# Mutating a minibinder against bacterial cytidine deaminase

The target is a bacterial cytidine deaminase.

Target sequence: MILTKSILSAYEKGLAAQENSYAPYSNFKVGAALKVQGSDEIFVGCNVENASYGATICAERNAIWSSVAKLGKQKLDFLIVITNTEEPSVPCALCLQVLSEFDEGDLPIYLANHEGIKYMIYLCELLPRPFTSFPKNNEVVIE

Starting minibinder: NALEGLPLTPQEKERTRQEIRQMAAKHGFDSQFFLRLFDRYAKTRQQRRFFLRLLKRFLKAYSELDPGNYISPDEFRAEFEETLERAFKARFQ

All structures and binding outcomes here are computed predictions, and none has been measured.

## 1. Thr83Ser

Thr83, in the binder's fourth helix, rests against the target's Tyr122. Thr83Ser removes its methyl group and keeps its hydroxyl. Carrying this mutation, the binder is predicted to bind better than the starting design, and the mutant becomes the incumbent, the design on which the next mutation is made.

Ser83 still touches Tyr122, and the new contacts appear elsewhere. Binder Lys60 forms a salt bridge with target Asp77, binder Pro67 meets target Lys5, and binder Arg86 hydrogen-bonds to the backbone of target Met120. Threonine branches right beside the backbone, so a slimmer residue may let the helix settle more comfortably against the target's strand.

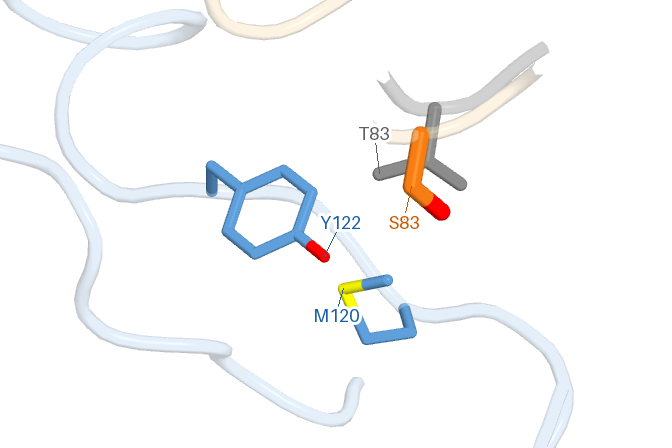
Thr83Ser near target Met120 and Tyr122, with the old side chain in gray, the new one in orange and the target's residues in blue. The close-ups each come from a single predicted structure, whose polar contacts are dashed; only those that persist from model to model count as bonds in the text.

## 2. Ala87Val

One turn along the same helix, binder Ala87 also touches target Tyr122. Ala87Val enlarges this small nonpolar side chain. The predicted outcome is a gain in binding to the target, so the incumbent now carries both Ser83 and Val87.

Valine keeps the contact with Tyr122 and probably covers more of its ring, while binder Ser83 gains a hydrogen bond to the same tyrosine. In the binder's third helix, Phe50 trades target Gly105 for Glu104. Nearby Arg53 moves a salt bridge from target Asp103 to Glu104 and no longer sits near the like charge of target Lys75. The benefit may come from these adjustments as well as from local packing.

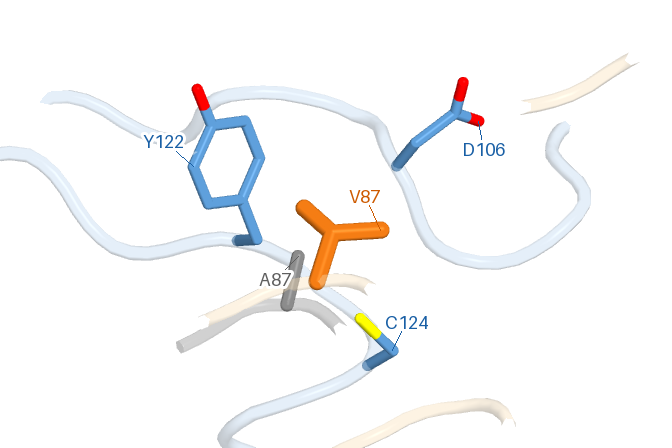
Ala87Val with target Asp106, Tyr122 and Cys124.

## 3. Asn69Tyr

Asn69 lies in a binder loop against target Leu3, and Asn69Tyr replaces its small amide with an aromatic ring. For engagement of the target, the computed outcome is no change, and the incumbent keeps asparagine.

The tyrosine reaches target Leu8 as well as Leu3. A ring suits these hydrophobic neighbors, but the extra contact may be too peripheral to matter.

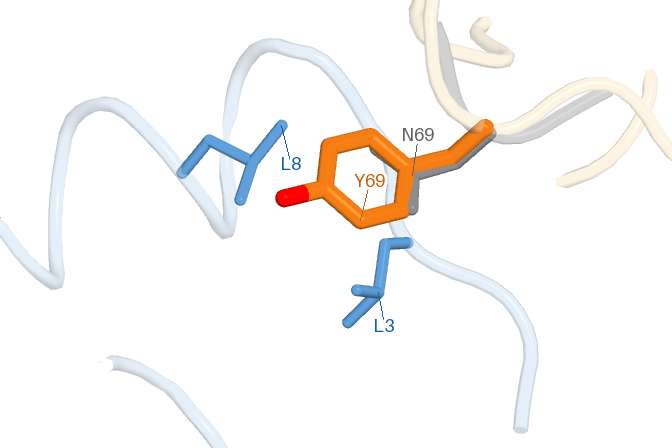
Asn69Tyr with target Leu3 and Leu8.

## 4. Met23Leu

Met23, in the binder's first helix, has no lasting contact with the target. Carrying Met23Leu, the binder is predicted to bind like the incumbent, and the mutation is set aside.

Leucine stays clear of the target too. Both residues are hydrophobic and comfortable in helices, so the exchange probably leaves the binding face undisturbed.

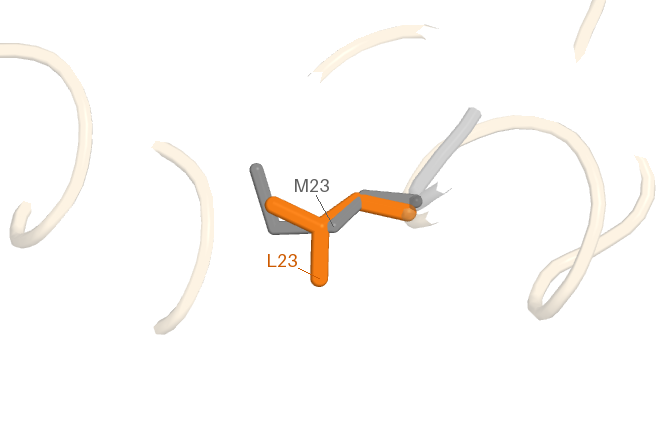
Met23Leu, with no target residue close enough to be drawn.

## 5. Ile71Leu

The binder's loop residue Ile71 leans against target Ile2. Ile71Leu keeps the side chain's size and moves its branch point. The modelled outcome is no real change in binding, so Ile71 stays.

Leucine makes the same contact with Ile2. This suggests that either shape supplies enough nonpolar surface for this part of the target's N-terminus.

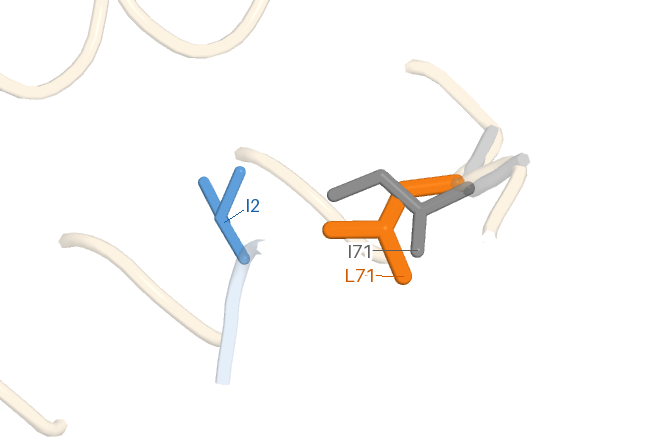
Ile71Leu with target Ile2.

## 6. Ala90Arg

Ala90, late in the binder's fourth helix, sits against target Cys124 and Glu125. Ala90Arg introduces a long, positively charged side chain. The predicted outcome for engagement of the target is no change, and the incumbent stands.

Arginine touches the same residues but forms no salt bridge with Glu125, which already pairs with binder Arg86. Placing opposite charges near each other does not guarantee a useful interaction.

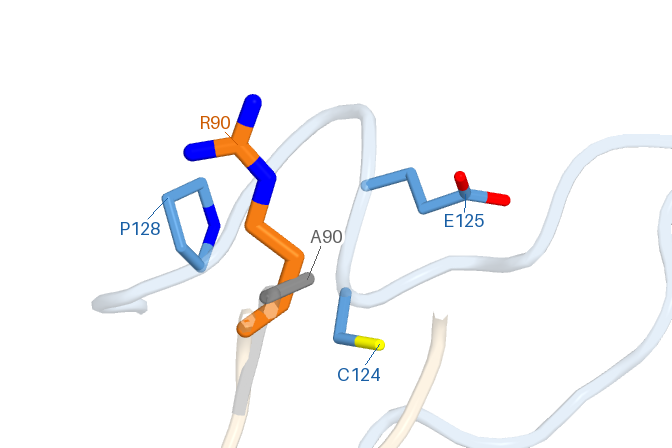
Ala90Arg with target Cys124, Glu125 and Pro128.

## 7. Ala90Leu

Ala90Leu replaces the same binder alanine, beside target Cys124 and Glu125, with a branched hydrophobic residue. Carrying this mutation, the binder is predicted to bind worse than the incumbent, which retains Ala90.

Leucine has the same partners, so the contacts alone do not explain the loss. Nor does size, since arginine is tolerated. One possibility is that flexible arginine can bend toward solvent, whereas leucine holds its nonpolar bulk close to the helix and to the charged Glu125.

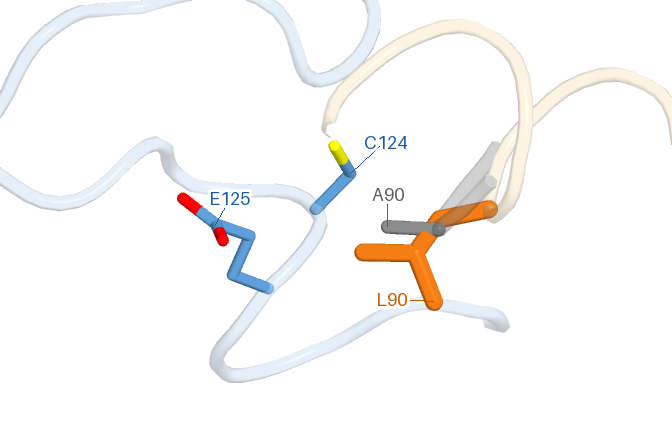
Ala90Leu with target Cys124 and Glu125.

## 8. Ser83Ala

The incumbent's Ser83 both touches target Tyr122 and hydrogen-bonds to it. Ser83Ala removes the hydroxyl. The computed outcome is no real change in binding to the target, and serine is kept.

Alanine still touches Tyr122 but cannot make the hydrogen bond. Elsewhere, binder Glu79 gains contact with target Ile2, and binder Leu54 loses contact with Tyr122. The hydrogen bond therefore looks dispensable, and serine's advantage over threonine more likely comes from being small and unbranched, as alanine also is.

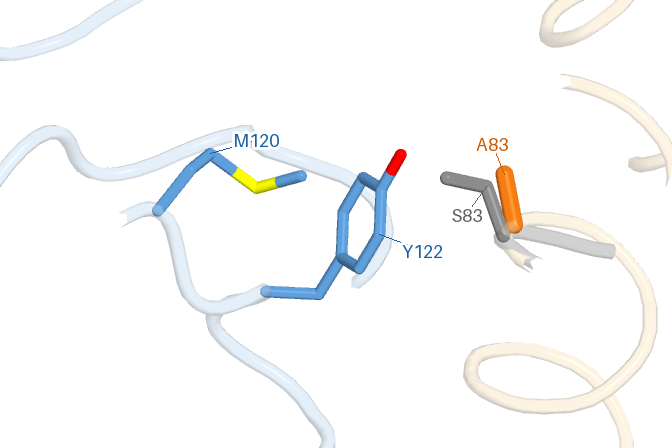
Ser83Ala with target Met120 and Tyr122.

## 9. Gln46Gly

Gln46, in the binder's third helix, only grazes target Glu104. Gln46Gly removes the side chain altogether. Engagement of the target is predicted to be unchanged, and the mutation is not carried forward.

Glycine makes no persistent contact with the target. The glutamine's glancing touch apparently contributes little, and glycine's tendency to loosen helices has no evident effect on this prediction.

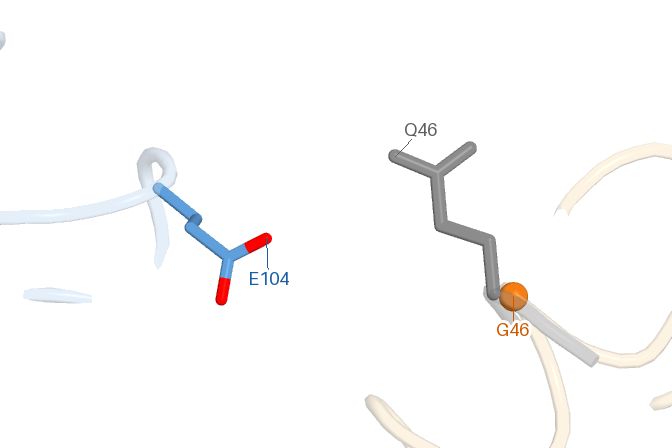
Gln46Gly with target Glu104.

## 10. Arg57Ser

Arg57, also in the binder's third helix, forms a salt bridge with target Asp106, hydrogen-bonds to that residue's backbone and lies against target Pro108. Carrying Arg57Ser, the binder is expected to bind like the incumbent, so arginine remains.

The short serine keeps none of these interactions, and the contacts do not explain why that is tolerated. Exposed salt bridges often yield little net energy because both partners must give up contact with water. Binder Arg53, which also pairs with Asp106 in the incumbent, may be enough here.

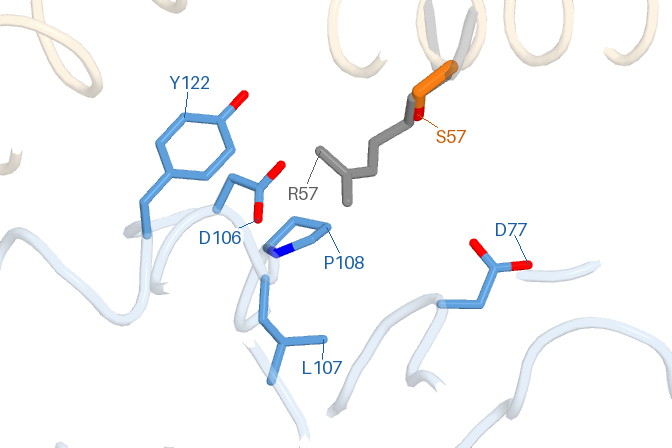
Arg57Ser with target Asp77, Asp106, Leu107, Pro108 and Tyr122.

## 11. Gln46Ala

Gln46Ala puts a helix-favoring alanine where the binder's glutamine brushes target Glu104. The predicted outcome is no real change in binding, and the incumbent keeps Gln46.

Like glycine, alanine has no stable contact with the target. The two differ widely in helix preference yet fare alike, which suggests that the interface depends little on this position.

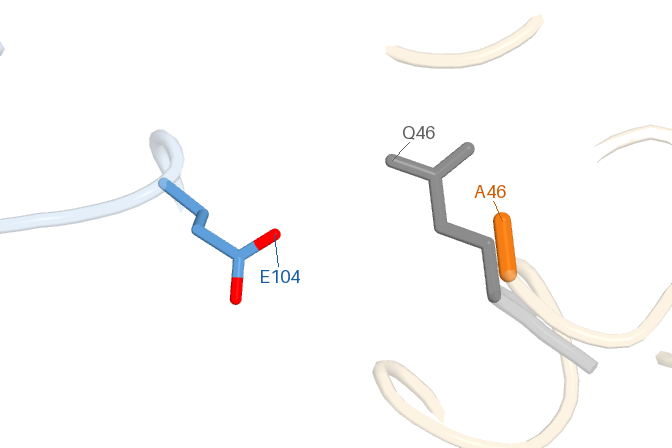
Gln46Ala with target Glu104.

## 12. Gln93Met

Gln93 is the binder's last residue and does not consistently touch the target. Gln93Met makes it more hydrophobic at a similar length. For engagement of the target, the modelled outcome is no change, and glutamine stays.

Methionine finds no regular partner either. A nonpolar side chain generally helps when it can be buried, and this chain end probably offers no such opportunity.

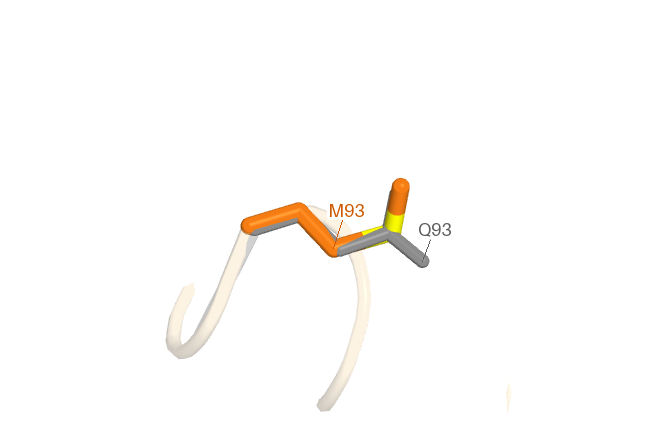
Gln93Met, with no target residue near enough to be shown.

## 13. Ser63Ala

Ser63 sits near the end of the binder's third helix, without a settled contact on the target. Carrying Ser63Ala, the binder is predicted to bind about as well as the incumbent, and the mutation is dropped.

Alanine does not engage the target either. It may favor the helix, but any such stabilization does not show up in predicted binding.

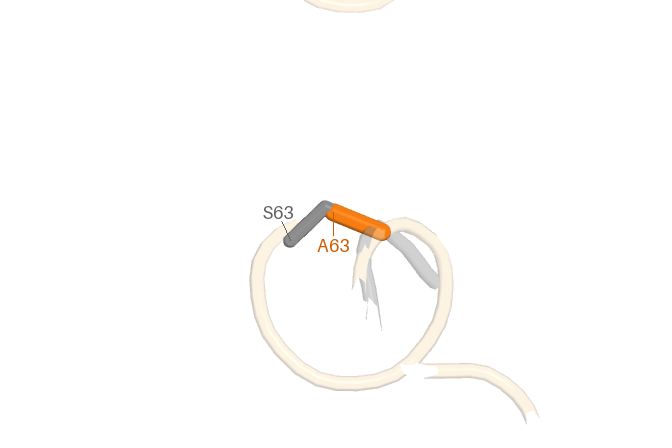
Ser63Ala, with no target residue within drawing range.

## 14. Arg57Tyr

Arg57Tyr puts an uncharged aromatic residue in place of the binder arginine that pairs with target Asp106 and touches Pro108. The computed outcome is no real change in binding to the target, so the incumbent holds.

Tyrosine keeps the Pro108 contact, gives up the bonds to Asp106 and hydrogen-bonds to target Tyr110. This could be an even trade. However, serine does as well with no lasting contacts, so the simpler inference is that position 57 contributes little overall.

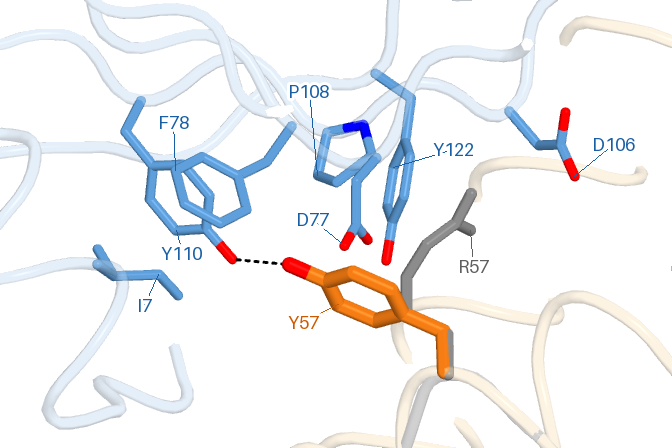
Arg57Tyr with target Ile7, Asp77, Phe78, Asp106, Pro108, Tyr110 and Tyr122.

## 15. Phe50Tyr

Phe50, in the binder's third helix, lies against Glu104 and Asp106 in an acidic target loop. Phe50Tyr adds a hydroxyl to its ring. The predicted outcome for engagement of the target is no change, and phenylalanine is retained.

Tyrosine preserves those contacts and adds a hydrogen bond to the backbone of Glu104. The new bond may only repay the cost of separating both groups from water.

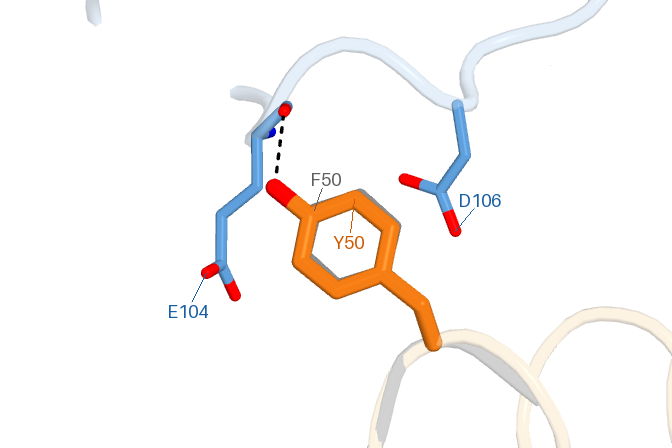
Phe50Tyr with target Glu104 and Asp106.

## 16. Glu64Asn

Glu64, at the end of the binder's third helix, touches target Thr4, and its backbone hydrogen-bonds to the backbone of target Lys5. Carrying Glu64Asn, the binder is predicted to bind like the incumbent, which keeps glutamate.

The shorter, neutral asparagine preserves both interactions. A bond between backbones needs no particular side chain, which probably explains why the change in length and charge matters so little.

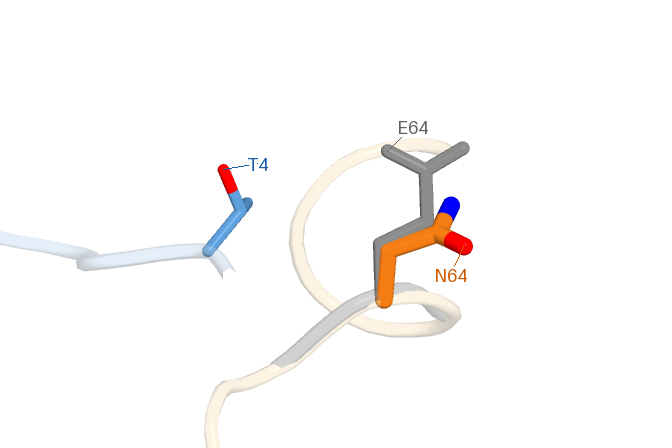
Glu64Asn with target Thr4.

## The resulting design

The best design is mutant 2, which carries Thr83Ser and Ala87Val and is predicted to bind far better than the starting minibinder. Its interface is modelled with confidence.

Final sequence: NALEGLPLTPQEKERTRQEIRQMAAKHGFDSQFFLRLFDRYAKTRQQRRFFLRLLKRFLKAYSELDPGNYISPDEFRAEFEESLERVFKARFQ

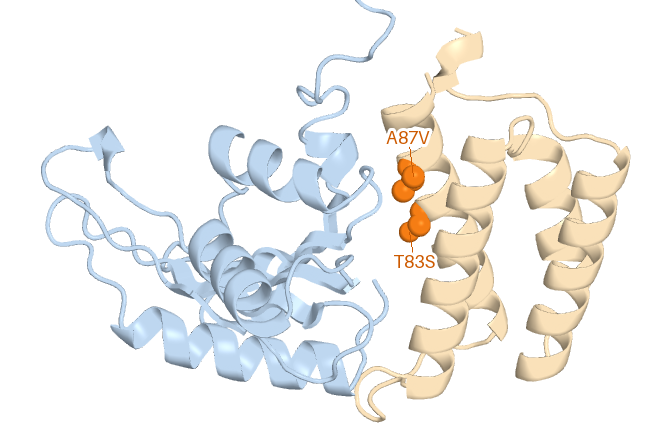
The whole final complex, with the target in pale blue, the binder in pale orange and the side chains changed by Thr83Ser and Ala87Val as orange spheres.

## What this target wants from a binder

The predictions favor a close fit between the binder's fourth helix and target Tyr122. Position 83 does best with a small, unbranched residue, either serine or alanine, and position 87 does better with valine than with alanine. Next to them, binder Arg86 touches Tyr122, pairs with target Glu125 and bonds to the Met120 backbone, while binder Arg91 bonds to the backbone of target Glu104. Alanine is sufficient at position 90, and arginine is tolerated.

The target's N-terminal stretch is met by nonpolar side chains and backbone hydrogen bonds. Binder Phe58, Ile71 and Phe76 gather around target Ile2, with leucine serving equally well at 71, and the backbones of binder residues 64 and 66 bond to target Lys5 and Leu3, respectively. The target's acidic loop at Glu104 and Asp106 faces binder Arg49, Arg53 and an aromatic ring at position 50. Arg57 joins them but is replaceable. Many of these positions are never mutated, so their importance is inferred from the modelled structure alone.

The predictions argue against threonine at 83 and leucine at 90, and they show no reward for extra contacts at 50 or 69 or for the changes tried away from the interface. They favor keeping the hydrophobic cluster and the charged partners in place, with a small residue at 83 and a moderately larger nonpolar one at 87 against target Tyr122.